# Antibody Fv variants against an archaeal DUF2283 domain-containing protein

Target, the DUF2283 domain-containing protein: MKQLNITRSRKEYIIKDLKFNYDKLNDLLYVYRENSNVYTNIVVGEFHLEFDKEGEIVGMEILKASELLSEYGILKKSLENIENVSFKVVVNNNSLLVFLGINALNEEKSATITMSDIKSPIMQVVA

Starting Fv, numbered sequentially along each chain: VH: QVQLVQSGAEVKKPGASVKVSCKAFGYTFTLHNIHWVRQAPGQGLEWVGWIRPFVGPTNYAQKFQGRVTMTRDTSISTAYMELSRLRSDDTAVYYCARLKPSVGYLSYLDYWGQGTMVTVSS VL: DIQMTQSPSSVSASVGDRVTIACRASQSIITALNWYQQRPGKAPQLLIYAASTLQSGVPSRFSGSGSGTDFTLTINSLQPEDFATYYCQQSLVLILTFGGGTKLEIK

Here is the predicted structure of the unmutated complex.
């Protein structure tokens, strides 16, 4: 089987030392790596993805979180009762694929969020 | 109407500390980073740092690392900048400004406080 | 850090003149360049963001252009209220840097 090195344009990030906060008044979910330095960010709609100067993804803000995540069964009640979060991002040139896992109220729910056509120079670093 | 209102002028001696406040009106305080920028008399603008009002990191210019602390009280929509071990070359007007994120990486400081003059003299 | 260099440091001009101010970045910032106006004794105000987009309420006599490393601010018919200091600022990263400023004085 021939292996094409094109698949190496994909890079996966698993965020270690993960923390989270949900602002129920403003419906904002923030997931981030403790003790990280935010160097720059990318804003795609309601998703604000944060990077350090080495191009590592160190956090994400999700505005209107209950509205945007409701199609995955992640409701406001779940967001208010989060026990654990998992967060993985797959990067491919101008696209990000975000896998968000939430354990709340004795249930595990997950969301897959695709961000396409990102025109930011940081994408050259993280790709 | 968006507005940032800062605390009044301060006169300090070398070695003291100063804490400047910046109260936000007309928007949801936790949704925008606050940047601090200073301007010595007759000089240009110098970035001091920024704070995320909700939770998470603060970032300081290397020049101020170890002497500046940025805090906030979200219950009164107020950001603070404290600068310690003051020197005469810390004499400046200190501004707070709101960062507005735009599509991608295109952010800008859309609203500024009126400035707080800090004078450091013996 | 991304250094920003403005030129000239000052300009003398008359009401009605066309004035251009240059700003250069030490590395490409694409179009992540903002312009601020500071009148004497006042806080800076945003004029232009994303190199060429006028902030709401800014008169059309102001325009911005450029990409990469070289940018310009143009005032097409100078008015008395335009005598101020102008700063460029890169927005590519959250560690902000400003140009040294250009003071526009009445001739």
């Amino acid at each position: 089987m021939k292996q094409l090195n094109i698949t190496r344009s994909r890079k996966e990030y698993i965020i270690k030392d993960l923390k989270f906060n949900y602002d129920k008044l403003n419906d904002l979910l923030y997931v981030y790596r403790e003790n990280s330095n935010v160097y720059t960010n990318i804003v795609v709609g309601e998703f604000h993805l944060e990077f350090d100067k080495e191009g590592e993804i160190v956090g994400m803000e999700i505005l209107k979180a209950s509205e945007l995540l409701s199609e995955y069964g992640i409701l406001k009640k779940s967001l208010e009762n989060i026990e654990n979060v998992s967060f993985k991002v797959v990067v491919n040139n101008n696209s990000l694929l975000v896998f968000l896992g939430i354990n709340a109220l004795n249930e595990e729910k997950s969301a897959t969020i695709t961000m396409s056509d990102i025109k930011s120079p940081i994408m050259q670093v993280v790709a | 109407q968006v507005q940032l209102v800062q605390s009044g002028a301060e006169v300090k001696k070398p070695g003291a500390s100063v804490k400047v406040s910046c109260k936000a009106f007309g928007y949801t305080f936790t949704l925008h980073n606050i940047h601090w920028v200073r301007q010595a008399p007759g000089q240009g603008l110098e970035w001091v740092g920024w704070i995320r009002p909700f939770v998470g990191p603060t970032n300081y210019a290397q020049k101020f690392q170890g002497r500046v602390t940025m805090t906030r009280d979200t219950s009164i929509s107020t950001a603070y900048m404290e600068l310690s071990r003051l020197r005469s070359d810390d004499t400046a007007v200190y501004y707070c400004a709101r960062l507005k994120p735009s599509v991608g990486y295109l952010s800008y400081l859309d609203y500024w406080g009126q400035g707080t003059m800090v004078t450091v003299s013996s | 850090d991304i250094q920003m260099t403005q030129s000239p440091s000052s300009v003398s001009a008359s009401v009605g003149d066309r004035v251009t101010i240059a700003c250069r970045a030490s590395q490409s910032i694409i179009t992540a360049l903002n312009w601020y106006q500071q009148r004497p004794g006042k806080a800076p105000q945003l004029l232009i963001y994303a190199a060429s987009t006028l902030q709401s309420g800014v008169p059309s006599r102001f325009s911005g252009s450029g990409s990469g490393t070289d940018f310009t601010l143009t005032i097409n018919s100078l008015q008395p209220e335009d005598f101020a200091t102008y700063y460029c600022q890169q927005s590519l990263v959250l560690i902000l840097t400003f140009g040294g400023g250009t003071k526009l004085e009445i001739k």

Nothing here was measured: the structures and the effects on binding are all computed predictions.

## Heavy-chain S102→L

The first design carries heavy-chain S102→L and is predicted to bind more strongly than the starting Fv. Serine and leucine alike only graze target V43 from this CDR-H3 position, so the contacts do not explain the gain. This design becomes the parent, the best so far and the base for further substitutions.

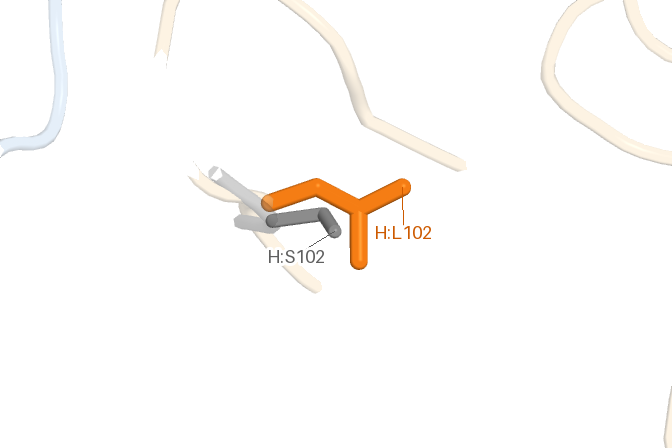
Heavy-chain S102→L, with the old side chain gray and the new one orange; target residues, blue in close-ups, are too distant to appear here. Throughout, dashed lines are the polar contacts of just the one model drawn; the text follows the consensus of the predictions, so the two can differ.

## Heavy-chain F54→L and P57→I

Introducing heavy-chain F54→L and P57→I is expected to leave binding intact. In CDR-H2, leucine keeps the phenylalanine's contact with target N21 but trades D23 for L28 and Y30. Isoleucine extends the proline's contact with target Y30 to Y32, and heavy-chain V55 also meets Y30. The repacking brings no apparent advantage, and the parent stays.

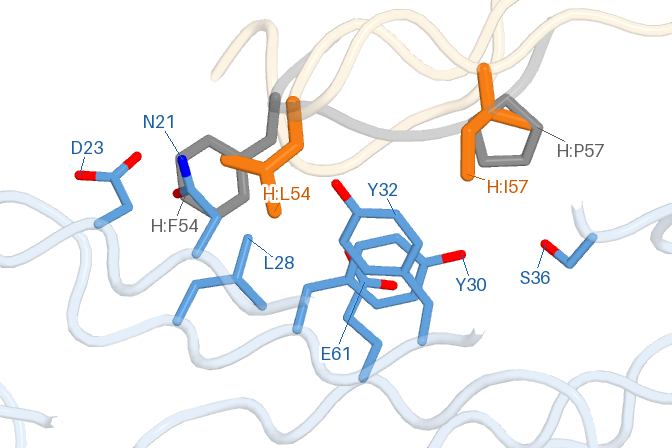
Heavy-chain F54→L and P57→I with target N21, D23, L28, Y30 and Y32.

## Heavy-chain T30→Y and F54→T

With heavy-chain T30→Y and F54→T, predicted binding weakens sharply. In the parent, heavy-chain T30 hydrogen-bonds to target D23 and N26, while heavy-chain F54 lies against N21 and D23. The variant cannot be placed reliably on the target and is dropped. Disturbing this shared patch is a plausible cause, but either substitution could be responsible.

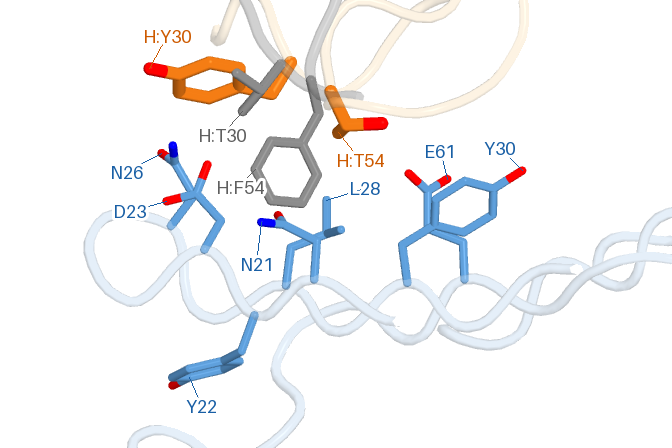
Heavy-chain T30→Y and F54→T with target N21, D23, N26 and L28.

## Heavy-chain G104→W and Y105→L

According to the model, heavy-chain G104→W with Y105→L greatly decreases binding. The parent's glycine makes a main-chain hydrogen bond with target V43, and its tyrosine rests on target K119, S120 and P121. No dependable complex emerges for the variant, so the parent stands. Tryptophan may block the close backbone approach that glycine allows, though losing the tyrosine could also matter.

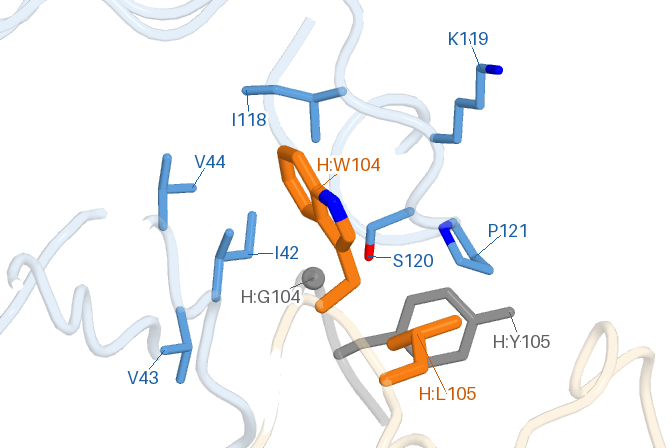
Heavy-chain G104→W and Y105→L with target V43, K119, S120 and P121.

## Heavy-chain V103→E

With heavy-chain V103→E included, the Fv is predicted to outbind the parent by a wide margin. Valine only brushes target V43, whereas glutamate lies along V44 and hydrogen-bonds to the G45 backbone. Its length probably lets the methylenes pack while the carboxylate reaches a main-chain amide. The substitution is carried forward.

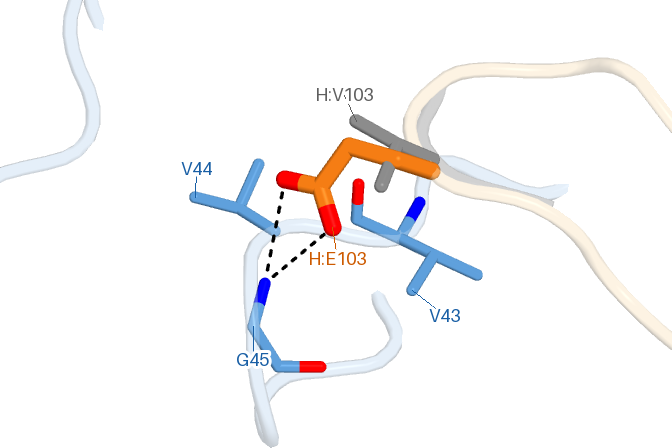
Heavy-chain V103→E with target V43, V44 and G45.

## Heavy-chain F54→V and light-chain V93→L

Heavy-chain F54→V with light-chain V93→L is predicted to impair binding. Phenylalanine spans target N21, Y22, D23 and L28, while valine reaches only L28 and Y30. Light-chain residue 93 contacts target Y39 either way. That points to the shorter heavy-chain side chain, although its effect is not isolated. Neither substitution is kept.

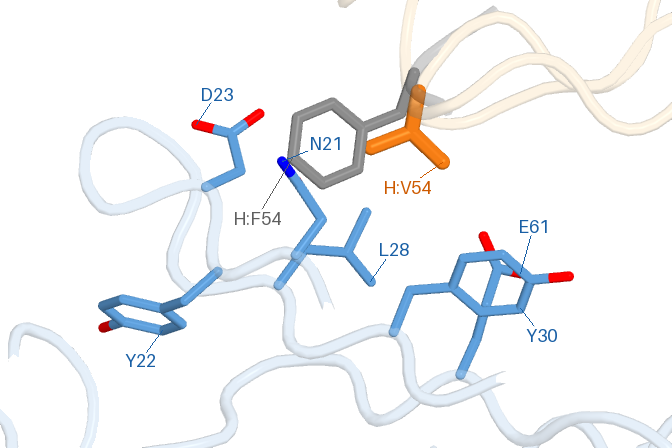
Heavy-chain F54→V with target N21, Y22, D23, L28 and Y30.

## Heavy-chain R52→Y and T58→E

This design carries heavy-chain R52→Y and T58→E, and its modelled binding roughly matches the parent's. Arginine leans on target Y30 and forms salt bridges with E50 and E61. Tyrosine gives up the bridges but packs against target Y30 and E61 and hydrogen-bonds to E61, which may compensate. Heavy-chain residue 58 makes no lasting contact in either form, and heavy-chain T30 loses its bond to target N26. The parent is retained.

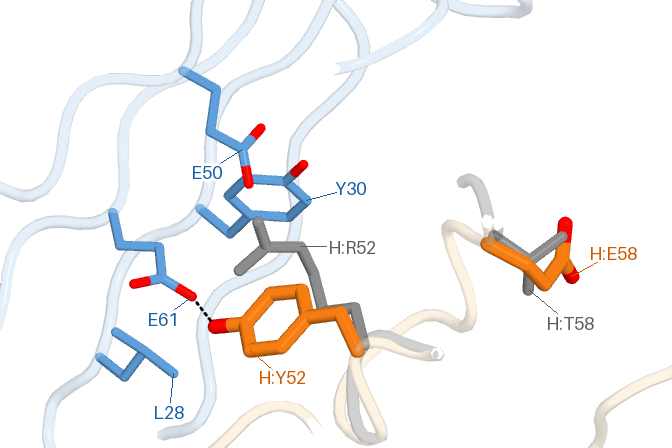
Heavy-chain R52→Y and T58→E with target Y30, E50 and E61.

## Heavy-chain T28→N and P57→Y

Introducing heavy-chain T28→N and P57→Y is expected to lower binding. Asparagine replaces packing against target N26 with a hydrogen bond. Where proline only skims the surface, tyrosine bonds to the target S36 backbone and rests on V38. However, heavy-chain T30 loses its bond to target N26, and heavy-chain Y105 slips off target P121. These losses may outweigh the local gains, and the pair is set aside.

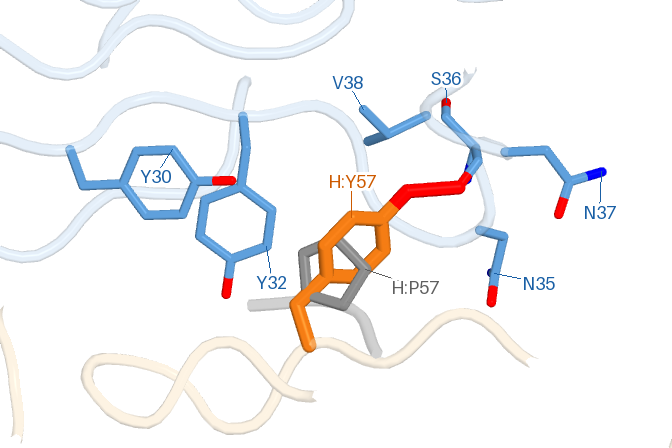
Heavy-chain P57→Y with target Y30, Y32, S36 and V38.

## Heavy-chain R52→K and P57→K

With heavy-chain R52→K and P57→K, predicted binding improves. Heavy-chain K52 preserves the contact with target Y30 and the salt bridges to E50 and E61. Heavy-chain K57 adds a hydrogen bond to target S36, which proline cannot donate, although heavy-chain T30 loses its bond to target N26. The credit belongs to the pair, and both lysines enter the parent.

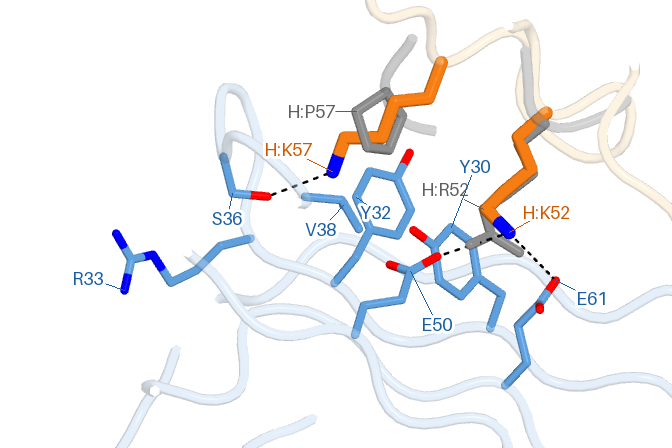
Heavy-chain R52→K and P57→K with target Y30, S36, E50 and E61.

## Heavy-chain F54→W and E103→W

According to the model, heavy-chain F54→W with E103→W decreases binding substantially. Heavy-chain W54 keeps the phenylalanine's contacts, adds target L29 and hydrogen-bonds to N21. Heavy-chain W103, however, leaves target V44 and G45 for P121, and heavy-chain Y105 loses target S120. Bulk disturbing CDR-H3 seems the likelier cause, but the effects cannot be separated. Both substitutions are dropped.

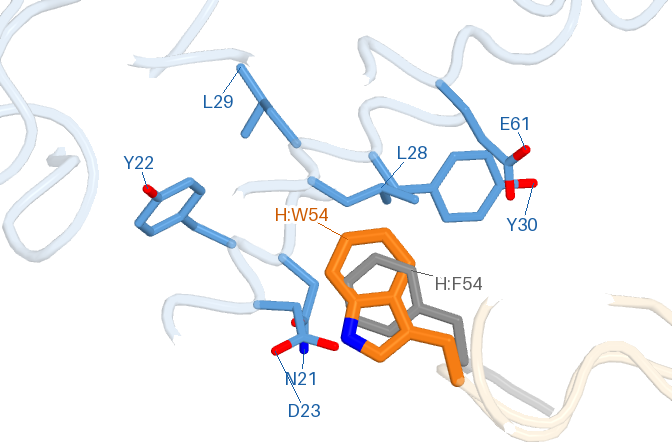
Heavy-chain F54→W with target N21, Y22, D23, L28, L29 and Y30.

## Heavy-chain V55→I and light-chain L94→N

With heavy-chain V55→I and light-chain L94→N included, predicted binding tracks the parent closely. Isoleucine keeps target Y30 and Y32 but loses N21. Asparagine preserves the main-chain bond with target Y39, shifts its packing from T40 to Y39, and bonds to the V38 backbone. Meanwhile, heavy-chain N59 loses its own bond to that backbone, and heavy-chain F54 loses target Y22. The exchanges seem to cancel, and the parent stays.

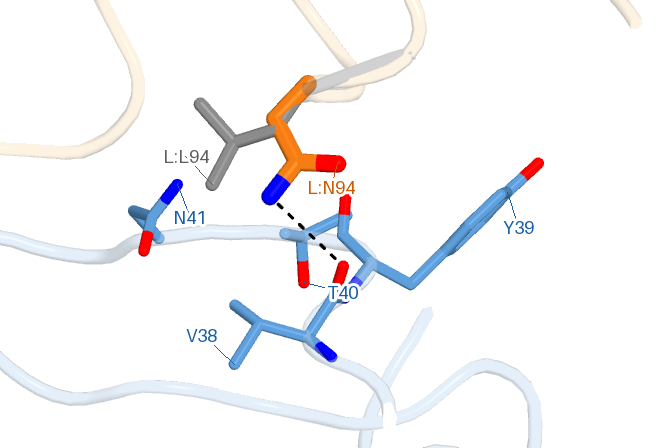
Light-chain L94→N with target V38, Y39 and T40.

## Heavy-chain L31→R

Heavy-chain L31→R makes little difference to computed binding. Leucine sits against target L28, while arginine only grazes L28 and L63. This hydrophobic CDR-H1 contact therefore looks dispensable, though the parent keeps its leucine.

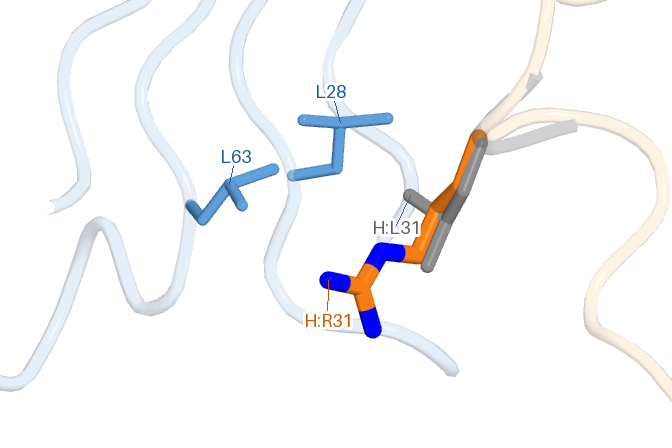
Heavy-chain L31→R with target L28 and L63.

## Light-chain L92→T

The design with light-chain L92→T is predicted to bind about as strongly as the parent. This CDR-L3 residue hydrogen-bonds to target T40 through its own backbone before and after, which probably explains the tolerance. Light-chain V93 also picks up contact with target T40. The substitution is not adopted.

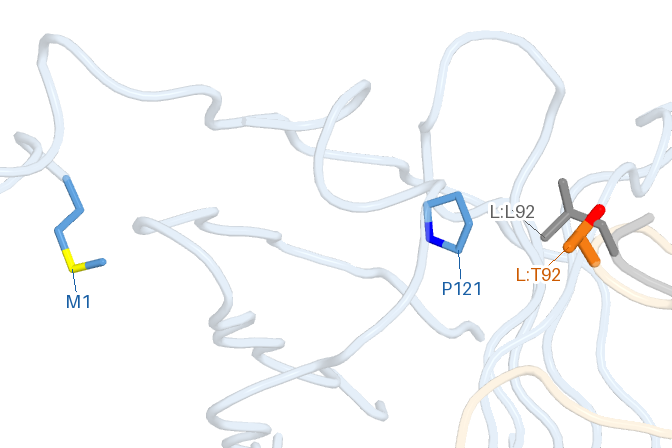
Light-chain L92→T with target M1 and P121.

## Heavy-chain F54→L

Introducing heavy-chain F54→L alone is expected to leave binding intact. Leucine loses target Y22 but still covers N21, D23, L28 and Y30, and heavy-chain T30 gains hydrogen bonds to target D23 and N26. A hydrophobic side chain with enough reach apparently serves without a ring. The parent retains phenylalanine.

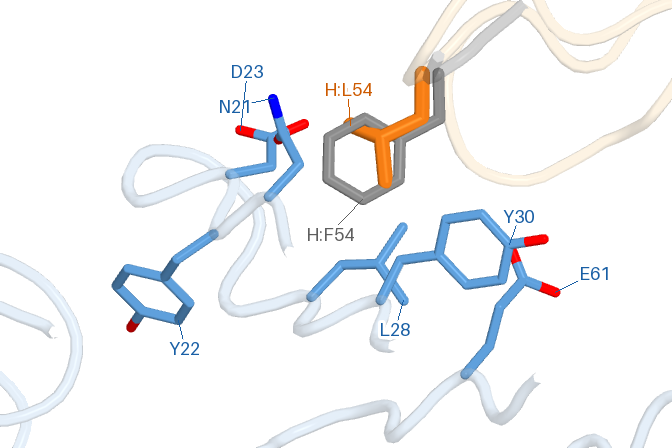
Heavy-chain F54→L with target N21, Y22, D23, L28 and Y30.

## Heavy-chain T28→G and Y105→Q

With heavy-chain T28→G and Y105→Q, predicted binding improves. Tyrosine simply rests on target K119, S120 and P121. Glutamine packs along target S120, P121 and I122, hydrogen-bonds to T40 and the I122 backbone, and bonds to S120 through its own main chain. Its flexible amide, both donor and acceptor, seems well suited to these polar groups.

Glycine gives up most of the threonine's contact with target N26, but heavy-chain L31 now meets that residue, and heavy-chain T30 bonds to target D23 and N26. Either loop could supply the gain, and both substitutions are carried forward.

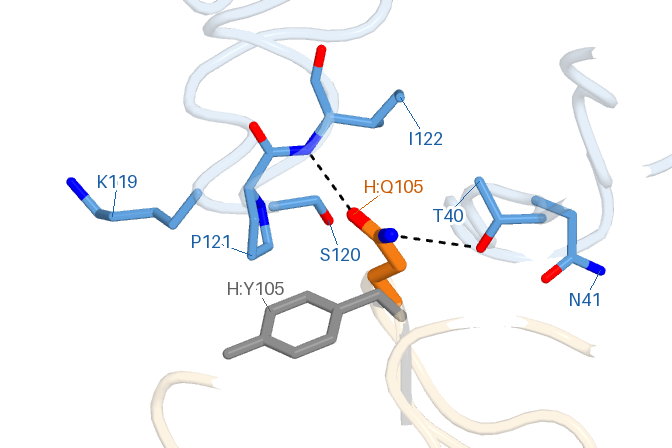
Heavy-chain Y105→Q with target T40, S120, P121 and I122.

## Heavy-chain E103→D and light-chain I95→V

According to the model, heavy-chain E103→D with light-chain I95→V leaves binding essentially unaffected. Valine keeps the isoleucine's contact with target Y39. The shorter aspartate loses the bond to target G45 and only skims V43, V44 and G45, at no evident cost. The parent is unchanged.

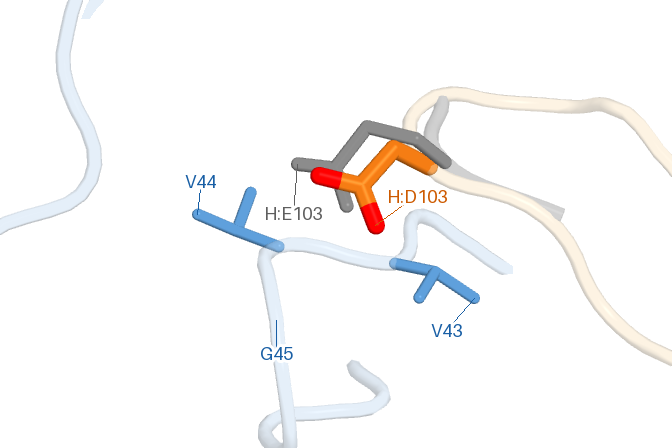
Heavy-chain E103→D with target V43, V44 and G45.

## Heavy-chain E103→V

Heavy-chain E103→V makes little difference to predicted binding. Valine gives up the contacts with target V44 and G45 and again only brushes V43. The contacts do not explain why undoing a large earlier gain costs so little; the substitutions adopted since may have reduced the dependence on this position. Glutamate stays.

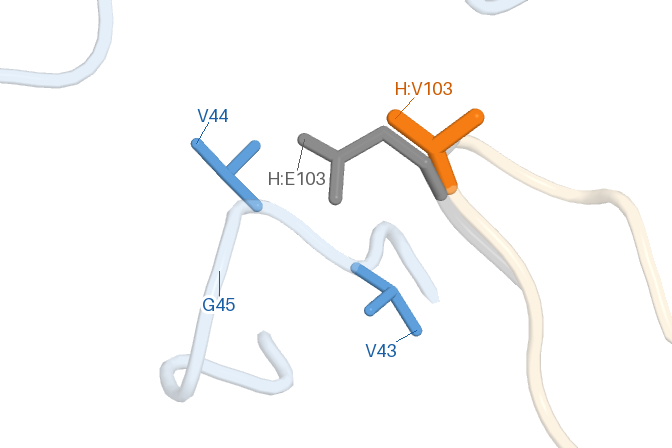
Heavy-chain E103→V with target V43, V44 and G45.

## Heavy-chain T28→G, R52→K, P57→K, S102→L, V103→E and Y105→Q together

The best design overall combines these substitutions with an unchanged light chain. Its interface is modelled with confidence, and it is predicted to bind far more strongly than the starting Fv.

Final Fv: VH: QVQLVQSGAEVKKPGASVKVSCKAFGYGFTLHNIHWVRQAPGQGLEWVGWIKPFVGKTNYAQKFQGRVTMTRDTSISTAYMELSRLRSDDTAVYYCARLKPLEGQLSYLDYWGQGTMVTVSS VL: DIQMTQSPSSVSASVGDRVTIACRASQSIITALNWYQQRPGKAPQLLIYAASTLQSGVPSRFSGSGSGTDFTLTINSLQPEDFATYYCQQSLVLILTFGGGTKLEIK

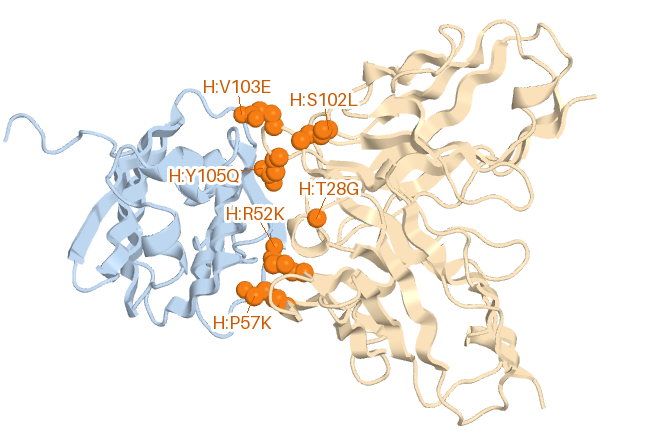
The final complex, with the target pale blue, the Fv pale orange and side chains that differ from the start as orange spheres.

## What this target wants from a binder

The predictions favor main-chain hydrogen bonding along target Y39 to V43, supplied by heavy-chain G104 and light-chain L92 and L94. Around it, aliphatic light-chain residues 93 to 95 cover target Y39, heavy-chain W50 meets target V38, and light-chain I30 meets target P121.

In CDR-H2, they favor phenylalanine or leucine at heavy-chain 54, over target N21, D23, L28 and Y30. Heavy-chain 52 suits a cation or hydrogen-bond donor facing target E50 and E61, with lysines at both 52 and 57 faring best. In CDR-H3, they favor leucine at 102 and glutamine at 105, the latter tested only alongside heavy-chain G28. Glutamate at heavy-chain 103 helps greatly in one background but is replaceable in another.

The predictions argue against tryptophan at heavy-chain 103 or 104, short β-branched residues at heavy-chain 54, and tyrosine in place of the hydrogen-bonding heavy-chain T30, although each warning rests on paired substitutions.